The target was a Bacteroidota protein containing an Activator of Hsp90 ATPase homologue 1/2-like C-terminal domain. The site on it combined a helical face, neighbouring strands and several loops, and the binder was a nanobody of 126 residues.

Target sequence: MQRENKTVVPEIITIRLFNHPINQVFNAWADPQLLAQWWGPKGFSNTFHEFDFTAGGEWKFTMHAPDGTDYFNECRFVEIKSPDKIVLEHIEPIHTFTVTATFEELNKSTRLSFSMQFDLLSEYEKLHHFIAAANEENFDRLEYVLQHQK

Starting nanobody: QVQLQESGGGLVQAGGSLRLSCAASERTSSLVWVGWFRQGPGKEREFAAAIASRNGSTYYADSVKGRFTISRDNDKNTVYLQMNSLKPDDTAVYYCAADKIDLGIFIYNHDLWEYWGQGTQVTVSS

Co-folded model of the target and the binder:
């Protein structure tokens, strides 16, 4: 069968260990009041227009860049398995990618594996360093939210 | 290989208007992004406006929202920046830029844009 000759899909993987229980880390994705605080790289803020946190649900939001530029985004949740996994597709505006977030509880901590799979190799080749850096900033912001929500 | 030529700069009084043009040597439909950056005296080059060629969506930095309008004419392979209600702080060299890759939320980063014009000076007097 020719499936053994799969083309490697362009993928950026970010792994972070959070010193917080899995249900707390997962809830930071599930609660729109929390998610809006940390989604995106340093200096970005969010306005959510639709957020239906279920398989097939829509997530529509505007990201506000530090210079005031607004980026409308449309995503769809593909799979949600609380508290272990979230899969979503970024659909609009121009480029598409699939996010898979997996959560593993290790003692009293949570390991997040965050995968971004791109449809186009050219986008990956140009942007992967910038996206990887943005993801690290994004998860620093998640860490801040987790530390401040007792 | 993509050449961009700006025109339309000049001296204008505060409150006035100018229209900048950027002529591209290739069809604008082959470019994913066309936009404008500006560099004021002693300042870093900063994003002002962009248009996504495929769907026509427009993007603006807060400093120009409501005053500047980016548009395109695909028949002429030209992108325009209509600048209204000009302020002395708008004084800058304005650069047309383009790219064939979707830059996403990174369109603000001038280092990622591959093709650049030579710039046109806009001076807004008080």
């Amino acid at each position: 069968m020719q499936r053994e000759n799969k083309t490697v899909v362009p993928e950026i993987i970010t792994i972070r260990l959070f010193n917080h229980p899995i249900n707390q880390v997962f809830n930071a994705w599930a609660d729109p009041q929390l998610l809006a605080q940390w989604w995106g790289p340093k200096g970005f803020s969010n306005t959510f227009h639709e957020f239906d946190f279920t398989a097939g649900g829509e997530w529509k939001f505007t990201m506000h860049a530090p210079d005031g530029t607004d980026y409308f985004n449309e995503c769809r949740f593909v799979e949600i398995k609380s508290p272990d996994k979230i899969v979503l597709e970024h659909i609009e505006p121009i480029h598409t990618f699939t996010v898979t977030a997996t959560f593993e509880e290790l003692n009293k901590s949570t390991r997040l594996s965050f995968s971004m799979q791109f449809d186009l190799l050219s986008e990956y080749e140009k942007l992967h360093h910038f996206i990887a850096a943005a993801n690290e900033e994004n998860f620093d912001r998640l860490e801040y939210v987790l530390q401040h929500q007792k | 290989q993509v050449q961009l030529q700006e025109s339309g700069g000049g001296l204008v009084q505060a409150g006035g208007s100018l229209r900048l043009s950027c002529a591209a040597s290739e069809r604008t439909s082959s470019l994913v992004w066309v936009g404008w950056f500006r560099q004021g005296p002693g300042k870093e080059r900063e994003f002002a406006a962009a248009i996504a060629s495929r769907n026509g969506s427009t993007y603006y930095a807060d400093s120009v929202k409501g005053r500047f309008t980016i548009s395109r004419d695909n028949d002429k392979n030209t992108v325009y920046l209509q600048m209204n209600s000009l302020k002395p702080d708008d004084t800058a060299v304005y650069y047309c830029a383009a790219d064939k890759i979707d830059l996403g939320i990174f369109i603000y980063n001038h280092d990622l844009w591959e093709y650049w014009g030579q710039g046109t000076q806009v001076t807004v007097s008080s």

Residues are numbered sequentially along each chain, not by an antibody scheme. All structures were computer models, and the outcomes were predicted from them rather than measured.

At the start, the nanobody's CDR3 loop lay against the target's helical stretch from Ser122 to Ile131 and reached Pro41, Phe44, Tyr71, Ile94 and His95. CDR2 and the adjoining framework met target residues Asp67 to Tyr71. Each step modified the current lead, initially this starting design, and was compared with it.

## Step 1: Positions 99 and 106

The binder's Asp99 was changed to Ser and Phe106 to Met. Asp99 had formed a salt bridge with the target's Lys126, while Phe106 had rested on Phe130 and Ile131.

The pair was predicted to destabilize the complex greatly and was discarded. No reliable binding arrangement emerged, so new contacts could not be assigned. Losing a charge pair, an aromatic ring or both may have been responsible.

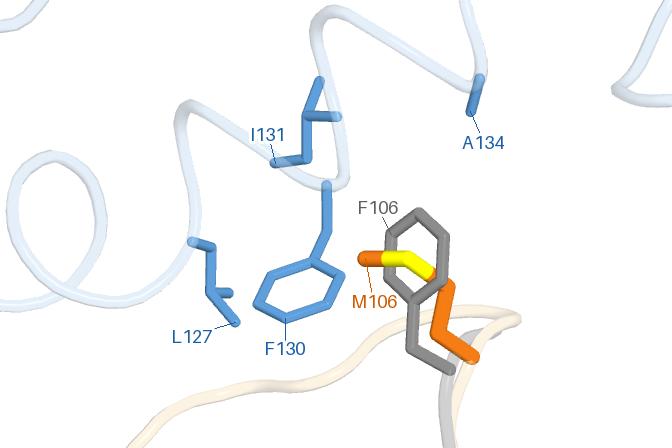
Phe106 to Met is shown near Leu127, Phe130, Ile131 and Ala134, with the old side chain gray, the new one orange and target residues blue. In every panel, a dashed line is a polar contact in that particular model; some don't hold up in repeat predictions, and the text doesn't count them.

## Step 2: Positions 59, 104 and 112

This step combined Tyr59 to Ile in CDR2 with Gly104 to Thr and Leu112 to Phe in CDR3. On the target, Tyr59 had covered Thr69 and Tyr71, and Gly104 had grazed Tyr71 and His95. Leu112 had leaned on Phe130 and hydrogen-bonded to Lys126 through its backbone.

The predicted effect was strongly negative, and the lead stayed. Phe112 added contact with the target's Leu127, but Ile59 no longer reached Thr69. Backbone hydrogen bonds to the target's Asp67, Thr69 and Tyr71 also disappeared, which probably outweighed the gains.

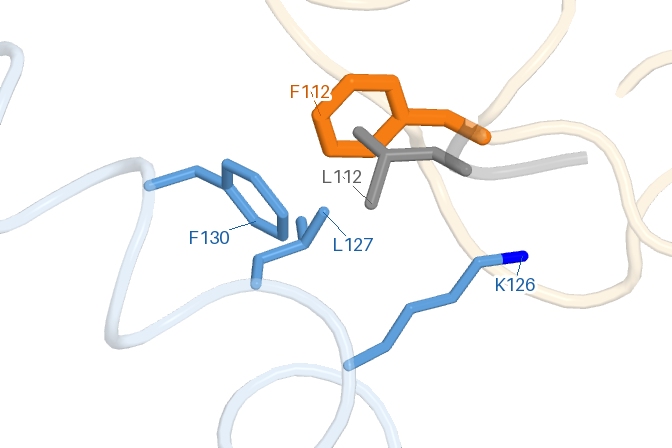
Leu112 to Phe is shown with target residues Lys126, Leu127 and Phe130.

## Step 3: Positions 103, 104 and 112

Here the substitutions were Leu103 to Asn, Gly104 to Pro and Leu112 to Val. Leu103 had lain against the target's Lys126, Gly104 near Tyr71 and His95, and Leu112 against Lys126 and Phe130.

Predicted to bind far worse, this variant was dropped. Asn103 met the target's Leu127 instead, Pro104 pressed on His95, and Val112 kept its predecessor's contacts. The binder's Ile105 lost its hold on Tyr71. Proline restricts the backbone and may have distorted the loop, though its effect was not isolated.

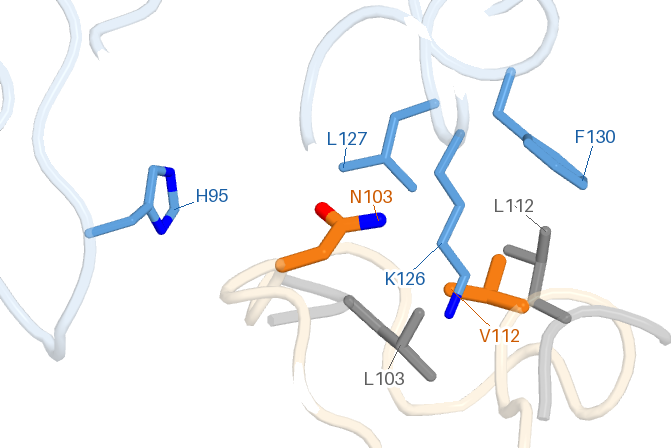
Leu112 to Val and Leu103 to Asn appear with target residues His95, Lys126, Leu127 and Phe130.

## Step 4: Position 105

The only substitution was Ile105 to Val. This CDR3 residue had nestled against the target's Pro41, Phe44 and Tyr71, with a backbone hydrogen bond to Tyr71.

The change was predicted to destabilize the complex and was not kept. Valine, one carbon smaller, retained everything except the Pro41 contact. It probably underfilled this hydrophobic patch, and a new hydrogen bond from the binder's Arg54 to the backbone of Ile94 did not compensate.

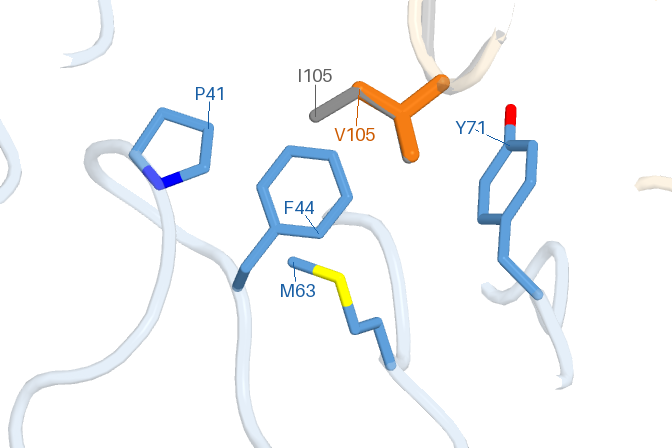
Ile105 to Val is drawn among target residues Pro41, Phe44, Met63 and Tyr71.

## Step 5: Positions 59, 104 and 114

Tyr59 went to Arg, Gly104 to Ala and Glu114 to Arg. Tyr59 had sat on the target's Thr69 and Tyr71, Gly104 had skimmed Tyr71 and His95, and Glu114 had only brushed Lys126.

The predicted effect was negative, leaving the lead unchanged. The nanobody adopted a different pose, with Arg59 making no lasting contact, Ala104 on the target's Ile13, and Arg114 at its Glu105 and Leu106. Removing the tyrosine ring or placing positive charge near Lys126 could have disfavored the original pose.

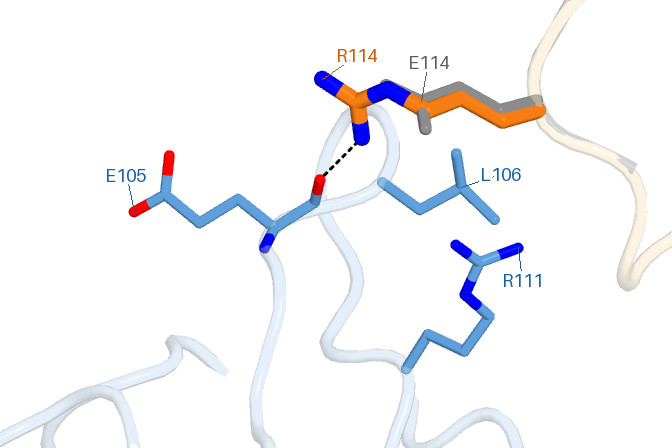
Glu114 to Arg is shown near target residues Glu105, Leu106 and Arg111, with the old binder laid onto the new pose.

## Step 6: Positions 106, 109 and 112

Phe106 to Met was combined with Asn109 to Asp and Leu112 to Val. All three original residues had met the target's Phe130, Asn109 only faintly. Phe106 had also touched Ile131, and Leu112 had bonded to Lys126.

This variant was predicted to bind much worse and was set aside. As in step 1, no trustworthy pose was found. Both variants contained Met106, which suggested that the ring mattered, but that substitution was never tested alone.

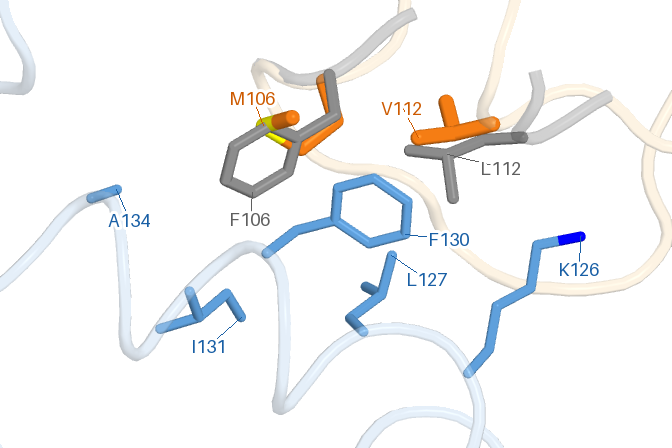
Leu112 to Val and Phe106 to Met are shown with target residues Lys126, Leu127, Phe130, Ile131 and Ala134.

## Step 7: Position 112

Leu112 was changed to Asn by itself. The leucine had touched the target's Phe130 with its side chain and Lys126 with its backbone.

The substitution was predicted to destabilize the complex, so leucine stayed. Asn112 kept both contacts, but a polar amide probably suited the aromatic surface less well. Hydrophobicity may not be the whole requirement, since the variants carrying Phe or Val here had also fared worse, albeit with other changes.

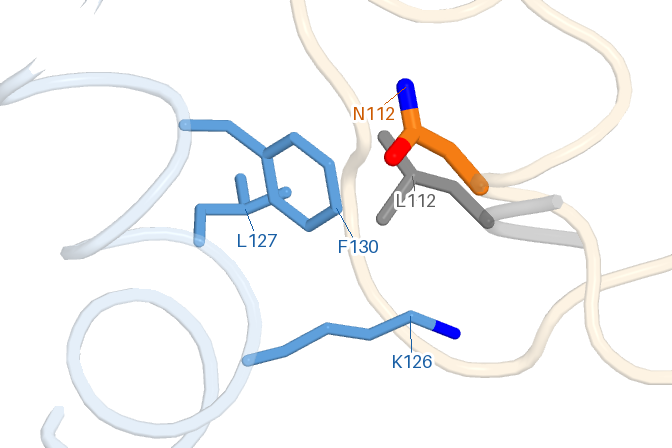
Leu112 to Asn appears beside target residues Lys126, Leu127 and Phe130.

## Step 8: Position 108

Next came Tyr108 to Gly in CDR3. The tyrosine had made only glancing contact with the target's Asp67 and Tyr71.

This design was predicted to bind better and became the current lead. Gly108 itself just grazed Tyr71, but the binder's Ile105 now reached the target's Met63, Leu112 reached Leu127, and Phe47 reached Thr69. Removing a bulky, little-used side chain may have let the loop settle closer.

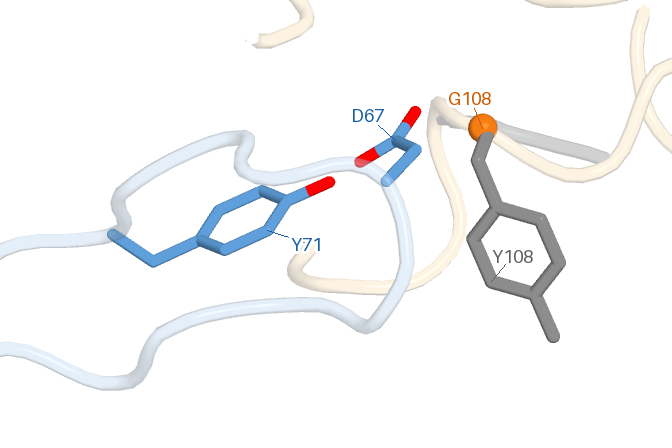
Tyr108 to Gly is shown with target residues Asp67 and Tyr71.

## Step 9: Positions 30, 54 and 101

Ser30 in CDR1, Arg54 in CDR2 and Ile101 in CDR3 were each changed to Trp. Only Ile101 had held steady contacts, with the target's Ser122, Glu123 and Lys126.

The predicted effect was large and negative, and none was kept. Trp30 remained unengaged, Trp54 lay on the target's Pro93 and Ile94, and Trp101 had the same partners as isoleucine. Crowding was possible, but the contacts did not explain the result.

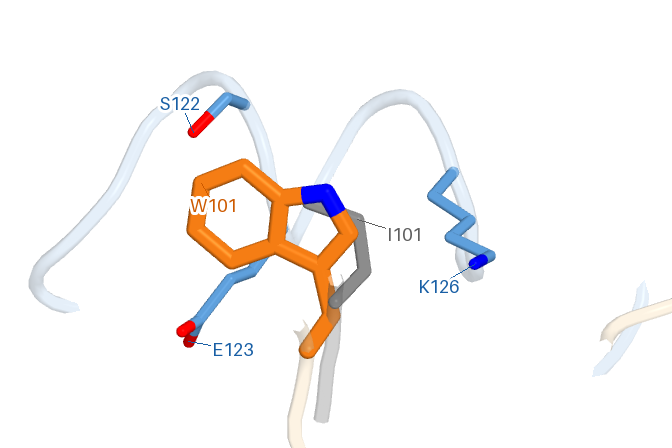
Ile101 to Trp is drawn against target residues Ser122, Glu123 and Lys126.

## Step 10: Position 54

Arg54, which had no consistent partner on the target, was changed to Ser.

Predicted binding was essentially unchanged, and the lead kept its arginine. Ser54 only brushed the target's Ile94, so this position apparently contributed little at that stage.

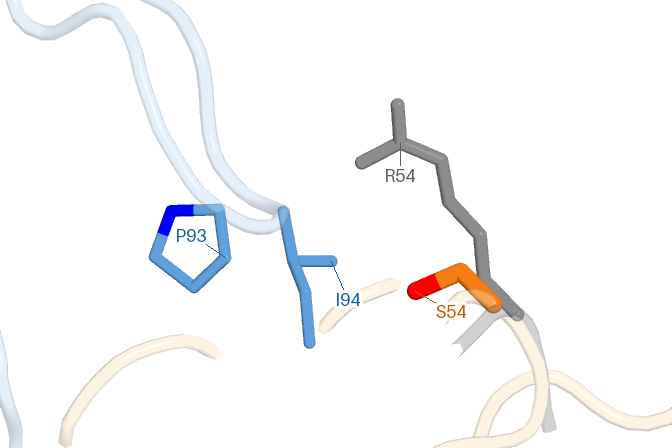
Arg54 to Ser is shown near target residues Pro93 and Ile94.

## Step 11: Positions 30, 104 and 112

The substitutions were Ser30 to Thr, Gly104 to Trp and Leu112 to Tyr. Ser30 had been unengaged, Gly104 had skirted the target's Tyr71 and His95, and Leu112 had met Lys126, Leu127 and Phe130.

Together they were predicted to destabilize the complex and were dropped. Thr30 found no partner, and Tyr112 lost Leu127. Trp104 hydrogen-bonded to the target's Asn73 and touched Phe97 and Met116. Despite those additions, the loop may have needed glycine's flexibility, since every variant replacing Gly104 had fared worse, always alongside other substitutions.

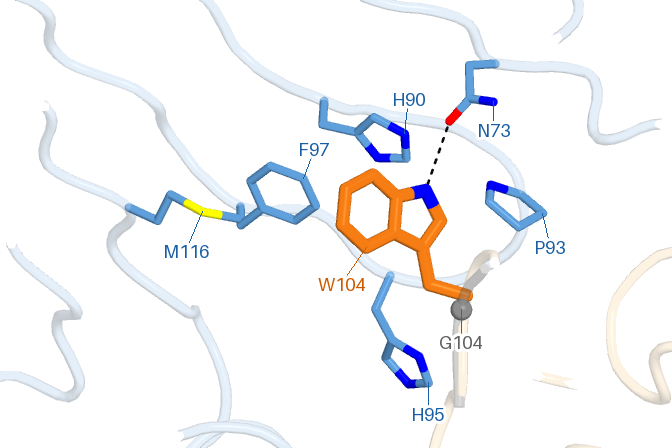
Gly104 to Trp appears among target residues including Asn73, His95, Phe97 and Met116.

## Step 12: Positions 101 and 114

Ile101 to Val was paired with Glu114 to Asp. Ile101 had rested on the target's Ser122, Glu123 and Lys126, while Glu114 had scarcely met Lys126.

The pair was predicted to stabilize the complex, and both entered the current lead. Val101 kept the same partners, and Asp114 formed a salt bridge with Lys126. The shorter acid may have positioned its charge better, although the two contributions could not be separated.

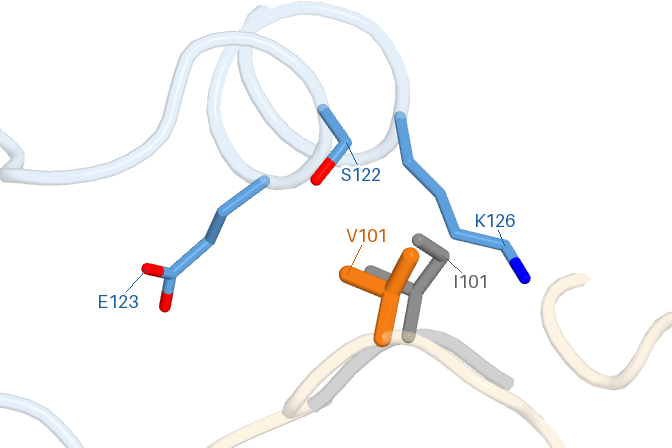
Ile101 to Val is shown against target residues Ser122, Glu123 and Lys126.

## Step 13: Positions 33, 52 and 102

This step made Trp33 to Ile in CDR1, Ala52 to Leu in CDR2 and Asp102 to Asn in CDR3. All had touched the target's Ile94, Ala52 only lightly. Asp102 had also contacted His95 and hydrogen-bonded to its backbone, while sitting near the similarly charged Glu123.

The predicted effect was positive, and all three were carried forward. Ile33 lost steady contact, and Leu52 grazed the target's Pro93. Asn102 stayed on Ile94 and His95, now bonding to the backbone of Ile94. The binder's Gly104 gained a backbone hydrogen bond to His95, while Ile105 lost its bond to Tyr71. Relief of repulsion from Glu123 was a plausible reason, but no substitution was isolated.

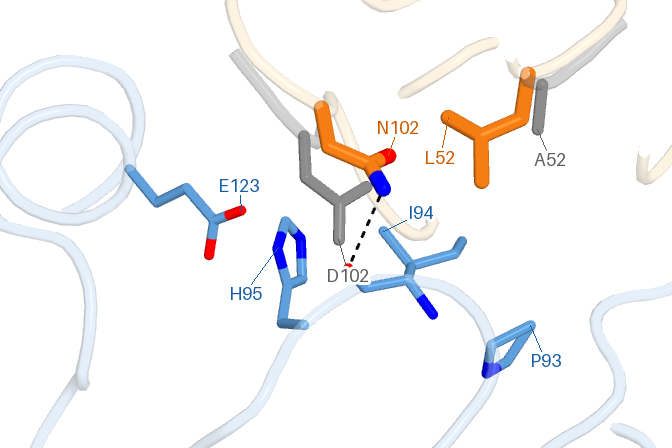
Asp102 to Asn and Ala52 to Leu appear with target residues Pro93, Ile94, His95 and Glu123.

## Step 14: Position 34

Val34 in CDR1, which made no lasting target contact, was changed to Ile.

The predicted effect was neutral, and the lead stood. Ile34 was equally unengaged, so the extra carbon presumably had nothing on the target to meet.

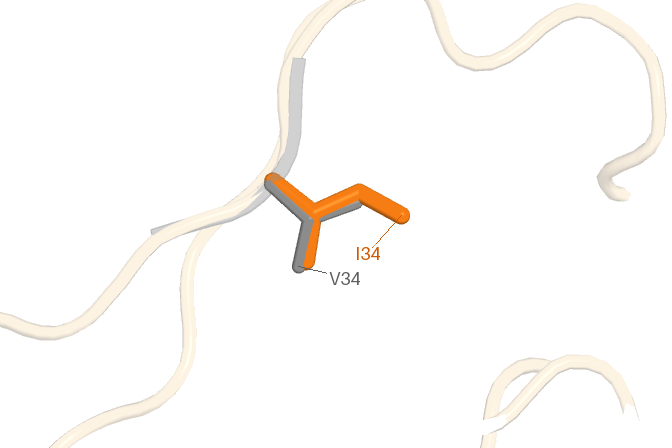
Val34 to Ile is shown, with no target residue close enough to draw.

## Step 15: Position 111

Asp111 in CDR3 was changed to Glu. The aspartate had no regular partner on the target.

The variant was predicted to bind about as well as the lead and was not adopted. Glu111 kept the same charge and likewise found no partner, which probably explained the similarity.

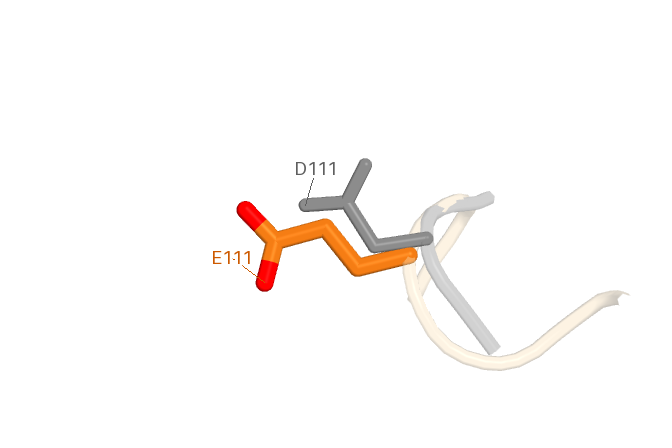
Asp111 to Glu is shown, with no target residue near enough to include.

## The final design and the target's preferences

The best design came from step 13 and carried Trp33 to Ile, Ala52 to Leu, Ile101 to Val, Asp102 to Asn, Tyr108 to Gly and Glu114 to Asp. It was predicted to bind far better than the start, with a confidently modelled interface.

Final nanobody: QVQLQESGGGLVQAGGSLRLSCAASERTSSLVIVGWFRQGPGKEREFAAAILSRNGSTYYADSVKGRFTISRDNDKNTVYLQMNSLKPDDTAVYYCAADKVNLGIFIGNHDLWDYWGQGTQVTVSS

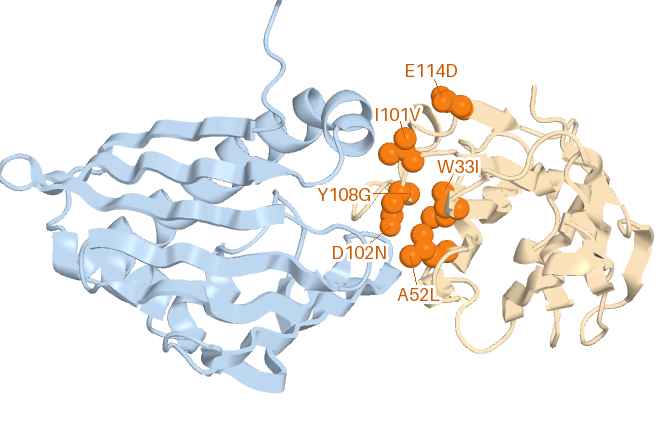
The whole final complex has the target in pale blue, the binder in pale orange and the side chains that differ from the start as orange spheres.

The predictions favored a hydrophobic CDR3 surface. Single substitutions supported the binder's Ile105 over valine against the target's Pro41, Phe44 and Tyr71, Leu112 over asparagine against Phe130, and glycine over tyrosine at 108. Combined substitutions suggested, less firmly, an aromatic Phe106 against Phe130 and Ile131, a compact Val101 on the helix, and an unaltered Leu103 and Gly104.

Around that surface, the favored design placed the acidic Asp99 and Asp114 by the target's Lys126 and the neutral Asn102 by Ile94 and His95. The binder's Tyr59, Asp62 and Lys65 held the target's stretch from Asp67 to Tyr71, and Arg54 paired with Glu92. Conservative changes at 34 and 111 made little difference. The predictions argued against shortening Ile105 or making position 112 polar and, more tentatively, against replacing Tyr59, removing the acids near Lys126 or adding bulk merely to gain contacts.